Student: Which surface does this antibody Fv cover on its target, a helix-turn-helix DNA binding domain protein?

Target sequence: MLCKLTTIKELDELPDGTTIEIEDRRGTRLYKEAGHWRSPTKTATQNMIAYVNVRRWGVTVIERGPSK

Starting design: VH: EVQLVESGGGLVQPGGSLRLSCAASGLTFRNFNMRWVRQAPGKGLEWVSLIRVSGNTFYADSVKGRFIISRHNSKNILYLQMNSLRAEDTAVYFCARGLGGTKNDVWGQGTAVTVSA VL: DIQLTQSPSFLSASVGDRVTITCRASQGISNDLAWYQQKPGRAPKLLIYAASNLQSGVPSRFSGSGSGTVFTLTISSLQPEDFATYYCQQHYTIPYTFGQGTKLEIK

Here is the predicted structure of the unmutated complex.
Amino acid sequence: MLCKLTTIKELDELPDGTTIEIEDRRGTRLYKEAGHWRSPTKTATQNMIAYVNVRRWGVTVIERGPSK
Amino acid sequence: EVQLVESGGGLVQPGGSLRLSCAASGLTFRNFNMRWVRQAPGKGLEWVSLIRVSGNTFYADSVKGRFIISRHNSKNILYLQMNSLRAEDTAVYFCARGLGGTKNDVWGQGTAVTVSA
Amino acid sequence: DIQLTQSPSFLSASVGDRVTITCRASQGISNDLAWYQQKPGRAPKLLIYAASNLQSGVPSRFSGSGSGTVFTLTISSLQPEDFATYYCQQHYTIPYTFGQGTKLEIK
């Protein structure tokens, strides 16, 4: 059973290399790299997209990155 | 190599039921959103249904309430239960995988469903 | 629901021609548009994702552009194997609708 995250704190605690999916009707996937949420198809970081939507829609962790 | 193979198509009467299967191999199935897309004879592609990694399901209005998408992650199988079938459901049904909402990069070859009296 | 309208619906062209197919969305869809090629009796094949990204294994003569509401697929030099029907699909919101298709015939 996959956990649905609903808070910015939960996103910030995820390790680099983590992939999430936003549970809105768009279904955007983002990955965490060097402390930032990124899209493979956009150059700008997607932190605002992740933070606004985790609270509004929630996110699912698809694959958790390795711990350090 | 990633492969999707549909099965379960056939001839069925209006009002009948049919269950399609899509067997997946060569991938970490549980990490992918899965979709059904259909194509009526001589017509274009029509998105039918989606099941996400989260387990959330979505349907086109034309099939909502009649079709049920599901998945069995340990067996790498995607299903489409089709109930109360109508002539307009006649089509080739394709399964496809997607990475988030951005692309459908692997498709099966389709299974044909004919709904006729 | 977002309607995608392709133009033209039917196109006849010669080998070597530059071909452009347009997909228009009924509302803004950012870059959440993909292009597929389908030959008769075959499954669709992904060509372009996120409006302009070429899928691995697809010849470089295919390219995509656009954002918002107007998108194009271009074949820079048409080859005999490019005879097919082409579809756009949006992934901006459910339902993930397709365009009606463009059938490309080679003269």

Tutor: Numbering sequentially along each chain, the heavy chain covers a strand surface bearing target E21, E23, R29, T60 and I62. The light chain covers loops bearing target R25, R26 and T41. Every binding verdict here is inferred from predicted structures, with nothing measured. Each variant is built on and compared with the incumbent, the best design so far.

Student: Is heavy-chain L99I with light-chain S30Y/N31R/D32P a predicted improvement?

Tutor: No, a large step backward, with no reliable pose. Light-chain D32 originally forms a salt bridge with target R26. Proline cannot, and the new arginine may repel target R26 and K42, but no replacement can be blamed individually.

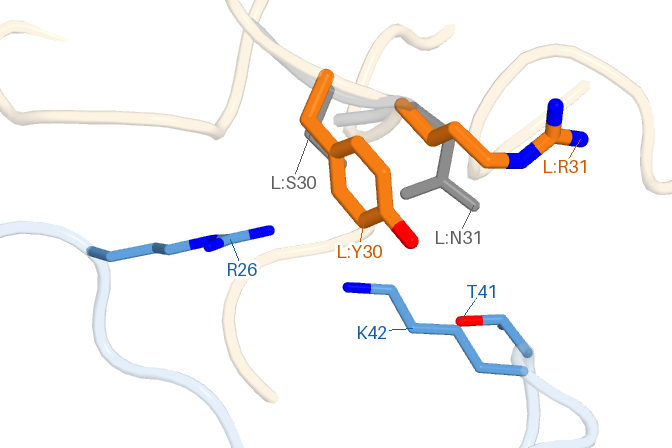
Light-chain S30Y/N31R overlaid on the earlier pose near target R26, T41 and K42, with old side chains gray, new ones orange and target residues blue. These views use one predicted model apiece and draw its polar contacts as dashes; some don't hold up in repeat predictions, and the text doesn't count them.

Student: Heavy-chain R52Y/L99K/G100L with light-chain D32G: good idea or bad?

Tutor: Bad; predicted binding drops sharply, and the pose is uncertain. Heavy-chain R52, in CDR-H2, pairs with target E21 and E23 and hydrogen-bonds to the D24 backbone. Tyrosine lacks its charge, a plausible cause among several.

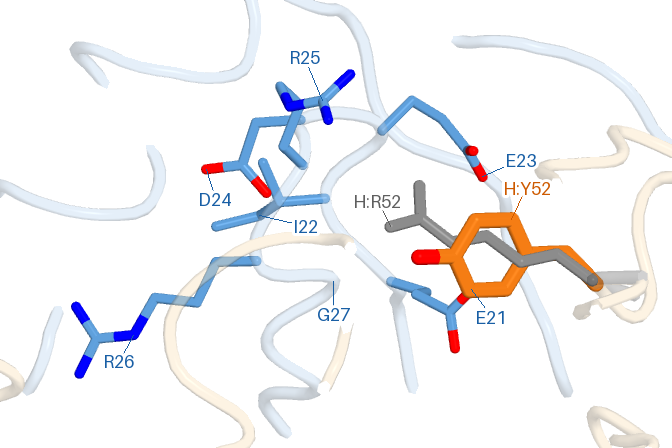
Heavy-chain R52Y overlaid on the earlier pose beside target E21 through G27.

Student: Does light-chain D32A alone make the binder less effective?

Tutor: No, it is predicted to be equally effective. The salt bridge to target R26 goes, but light-chain N31 gains a hydrogen bond to R26, and light-chain T93 gains one to target R25, perhaps compensating. The incumbent stays.

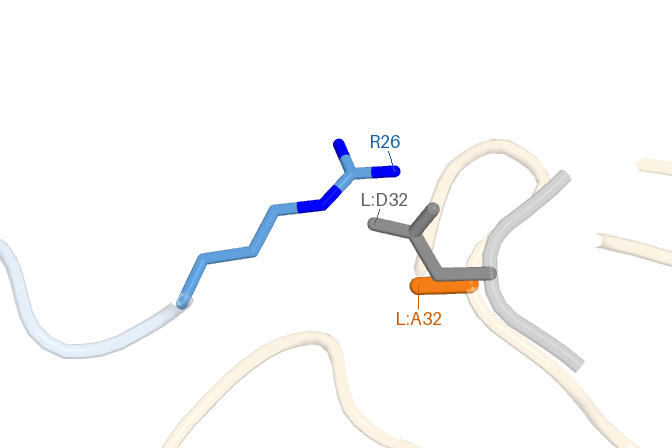
Light-chain D32A beside target R26.

Student: Suppose light-chain I94A is present. Is the binder poorer?

Tutor: No, about as good in the prediction. This CDR-L3 isoleucine lies against target R25 and hydrogen-bonds to it through the backbone. Alanine keeps no steady contact, though heavy-chain R52 picks up the R25 backbone while releasing target E21. The replacement is not kept.

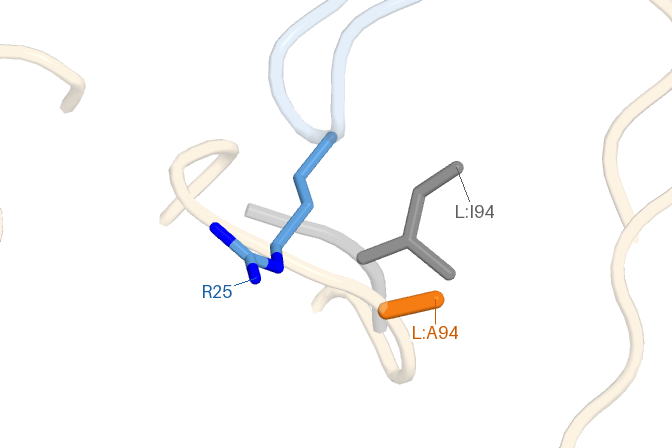
Light-chain I94A beside target R25.

Student: Would light-chain S30D help or hurt?

Tutor: Help, the prediction says. This CDR-L1 serine only grazes target R26 and K42, whereas aspartate forms salt bridges with both. A negative charge seems well suited between these positive side chains, and this variant becomes the incumbent.

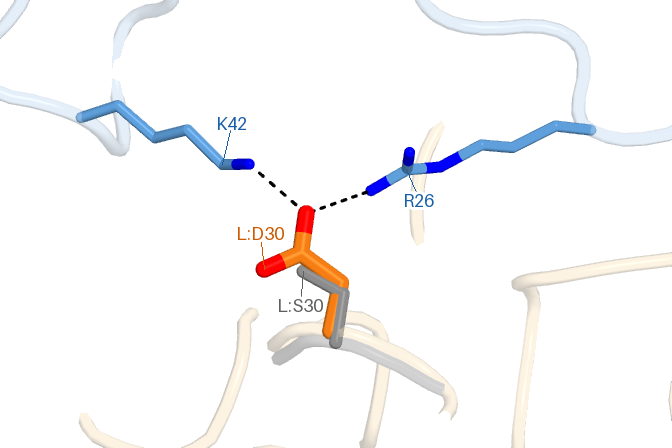
Light-chain S30D with target R26 and K42.

Student: Is heavy-chain N33D/L99I/G101S with light-chain I94V an improvement?

Tutor: Yes, a predicted improvement, and all are carried forward. In CDR-H3, S101 rests against target R26 and makes a backbone hydrogen bond with G27, which glycine merely brushes. Light-chain V94 preserves the hold on target R25, and heavy-chain I99 remains peripheral. Heavy-chain D33 trades a hydrogen bond with target E21 for an awkward like-charge approach. The serine may drive the gain, but it isn't isolated.

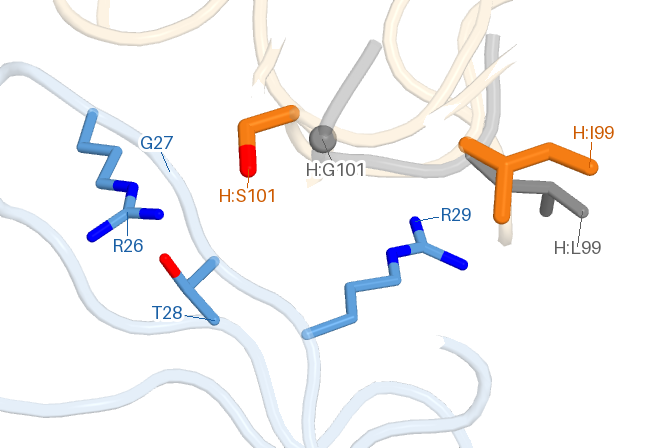
Heavy-chain G101S/L99I near target R26, G27, T28 and R29.

Student: Light-chain D32A/V94A: good idea or bad?

Tutor: Bad; predicted binding falls steeply. Position 32 loses its salt bridge to target R26, and position 94 keeps its backbone bonds but loses its packing against R25. Heavy-chain S101 also releases target R26 and G27. Each alanine is tolerated separately in the starting design, so perhaps loosening both neighbouring arginines together is too much.

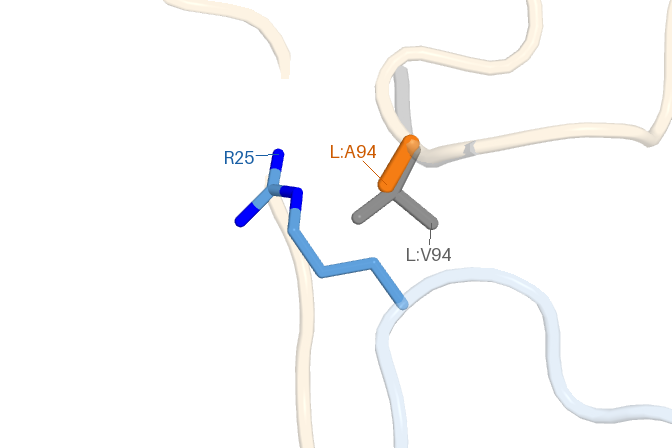
Light-chain V94A beside target R25.

Student: Does heavy-chain T102N make the binder less effective?

Tutor: No, the predictions are about level. Threonine skims target T41, and asparagine skims P40 and T41, so this CDR-H3 position seems marginal. Heavy-chain D33 gains a salt bridge to target R29 without evident benefit, and the incumbent stands.

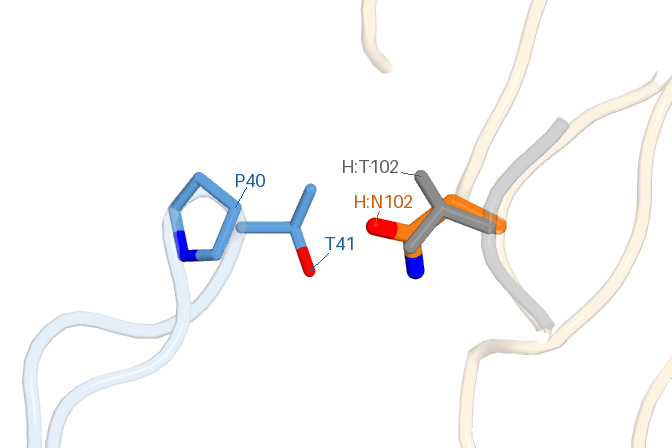
Heavy-chain T102N near target P40 and T41.

Student: Suppose we have heavy-chain R52D with light-chain N53S. Is the binder poorer?

Tutor: Yes, far poorer in the prediction, with no dependable pose. The incumbent's R52 binds target E23 and the backbone of D24 and R25. Aspartate would bring negative charge to an acidic patch. Light-chain N53 hardly reaches target T41, so the charge reversal is the likelier cause.

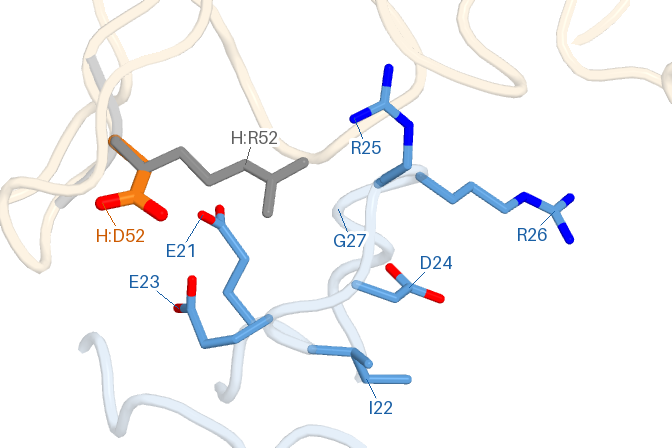
Heavy-chain R52D overlaid on the earlier pose beside target E21 through G27.

Student: Would heavy-chain F32Y/S101G with light-chain D30S/V94E help or hurt?

Tutor: Hurt badly, by prediction. Light-chain S30 loses the salt bridges to target R26 and K42, and heavy-chain G101 no longer leans on R26. Light-chain E94 scarcely meets target R25 despite their opposite charges. Heavy-chain position 32 stays marginal, while heavy-chain R52 shifts from target E23 to E21. The blame can't be apportioned.

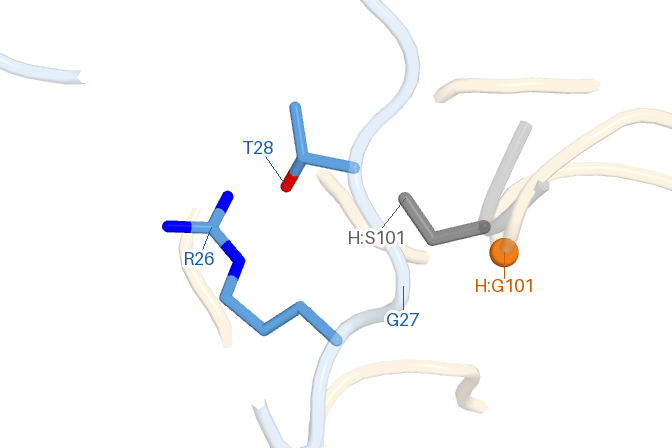
Heavy-chain S101G near target R26, G27 and T28.

Student: Is heavy-chain F58E/G100L an improvement?

Tutor: No, a large predicted setback, leaving the pose unresolved. F58 has no steady target contact, while G100 lies just beside target E21, G27 and R29. Leucine may crowd that space or strain CDR-H3, though the glutamate could also contribute.

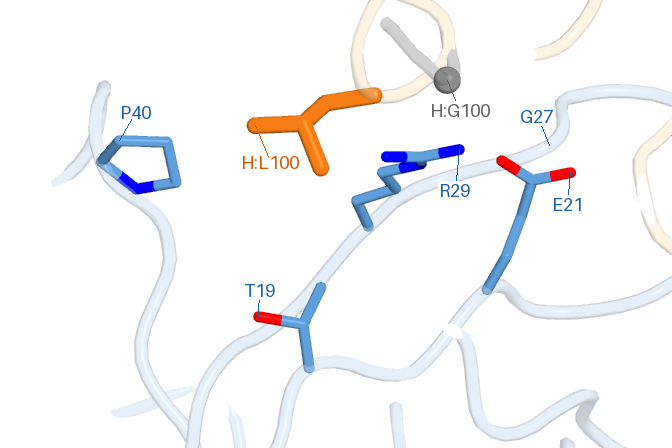
Heavy-chain G100L overlaid on the earlier pose near target T19, E21, G27, R29 and P40.

Student: Heavy-chain N31M with light-chain A50N: good idea or bad?

Tutor: Bad; expected affinity drops heavily. Yet the methionine keeps the contacts with target R29 and I62 and adds E63, while the new asparagine adds a hydrogen bond to target T41. Light-chain D30 does lose target K42, but the contacts don't explain so large a fall.

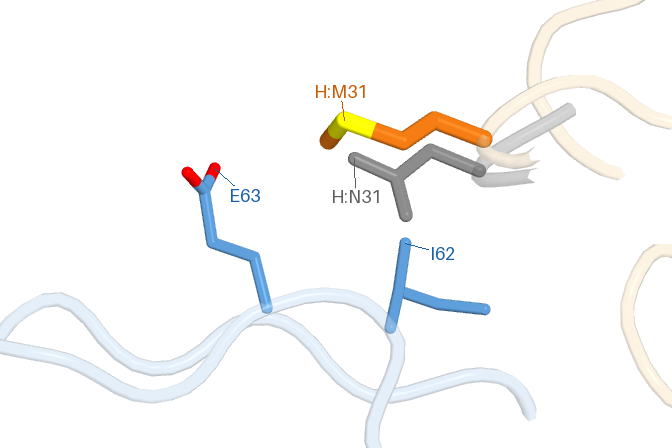
Heavy-chain N31M beside target I62 and E63.

Student: Does heavy-chain F32L/D33Y/G100S with light-chain D32H make the binder less effective?

Tutor: Yes, much less in the prediction, with no trustworthy pose. Tyrosine removes the like charge near target E21 but adds bulk, heavy-chain position 100 again gains a side chain, and histidine replaces an acidic partner of target R26. Crowding is possible, but the cause is unresolved.

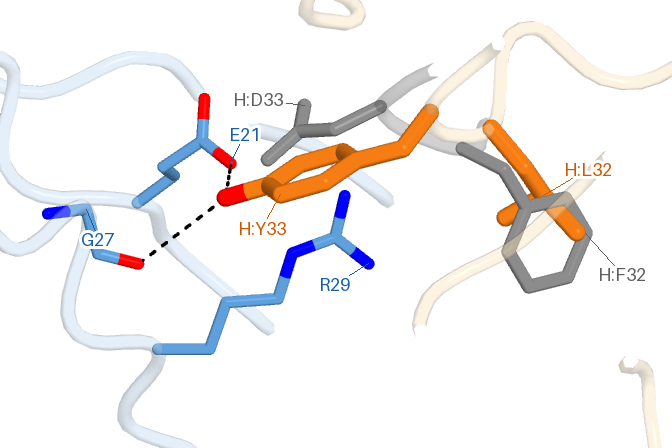
Heavy-chain D33Y/F32L near target E21, G27 and R29.

Student: Suppose light-chain Y92S is present. Is the binder poorer?

Tutor: Yes, poorer by prediction. The CDR-L3 tyrosine lies against target R26, whereas serine makes only glancing contact, and light-chain D30 loses its salt bridge to R26 as well. The ring probably holds the arginine in position for that pairing.

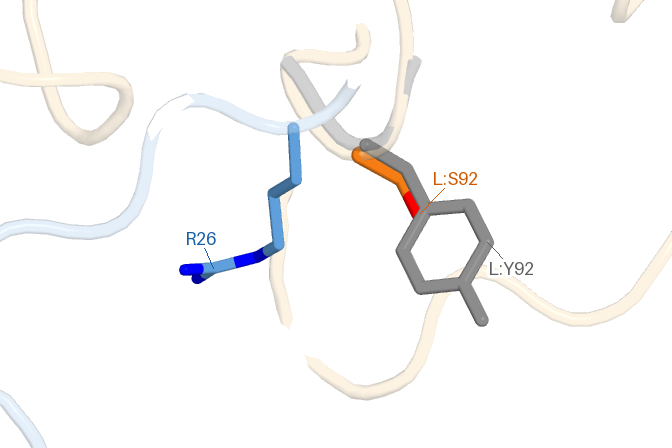
Light-chain Y92S beside target R26.

Student: Would heavy-chain N104D with light-chain D32A help or hurt?

Tutor: Help, in the prediction, making this the incumbent. Light-chain A32 gives up its salt bridge to target R26, which light-chain D30 still serves. Heavy-chain position 104 has no steady target contact before or after. Elsewhere, heavy-chain D33 pairs with target R29, R52 regains target E21, and S101 adds a hydrogen bond to target G27. The effect seems indirect, and neither replacement earns sole credit.

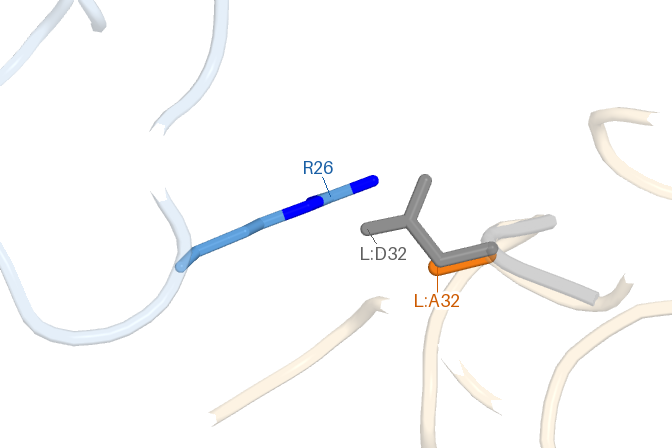
Light-chain D32A beside target R26.

Student: Is light-chain D30S/H91K an improvement?

Tutor: No, a large predicted step backward. Serine forfeits the salt bridges to target R26 and K42, while lysine, hardly contacting R26, puts positive charge near it. Heavy-chain D33 also loses target R29. This fits a preference for acid at light-chain position 30, though the lysine may share the blame.

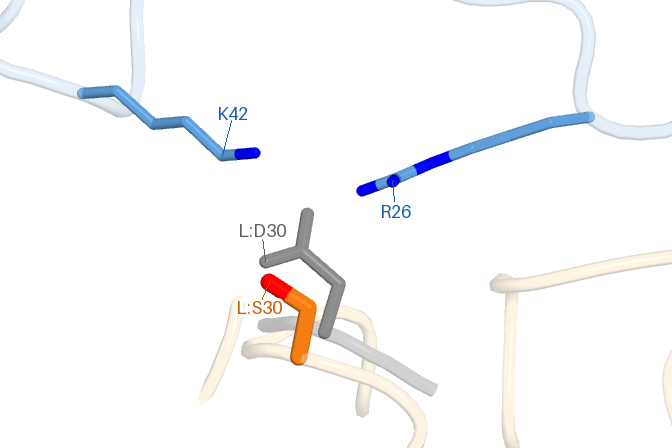
Light-chain D30S with target R26 and K42.

Student: Which design comes out best overall?

Tutor: The one carrying heavy-chain N33D/L99I/G101S/N104D and light-chain S30D/D32A/I94V. It is predicted to bind far better than the start, with a confidently modelled interface.

Final design: VH: EVQLVESGGGLVQPGGSLRLSCAASGLTFRNFDMRWVRQAPGKGLEWVSLIRVSGNTFYADSVKGRFIISRHNSKNILYLQMNSLRAEDTAVYFCARGIGSTKDDVWGQGTAVTVSA VL: DIQLTQSPSFLSASVGDRVTITCRASQGIDNALAWYQQKPGRAPKLLIYAASNLQSGVPSRFSGSGSGTVFTLTISSLQPEDFATYYCQQHYTVPYTFGQGTKLEIK

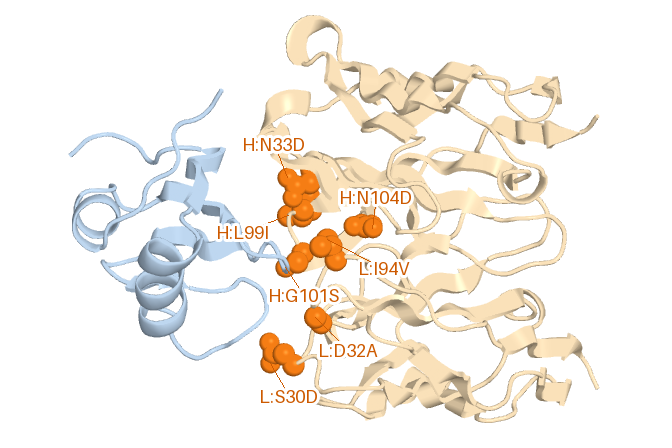
The final complex, with the target pale blue, the binder pale orange and side chains that differ from the start as orange spheres.

Student: So what does this target want from a binder?

Tutor: The predictions favor matching its charged patches and cradling its arginine loop. On the light chain, that means an acid at 30 for target R26 and K42, an aromatic ring at 92 against R26, and a branched hydrophobic residue at 94 against R25. Light-chain Y49 and A50 cover target T41.

On the heavy chain, they favor positive R52 for target E21 and E23, with polar S54 and N56 bonding to E23. N31 and V53 cover target I62, D33 pairs with target R29, and a small serine at 101 fits against target R26 and G27.

They disfavor shrinking light-chain Y92 or placing alanine at light-chain 32 and 94 together. Variants that remove heavy-chain R52, enlarge heavy-chain G100 or add positive charge near target R26 also fare poorly, though always alongside other replacements.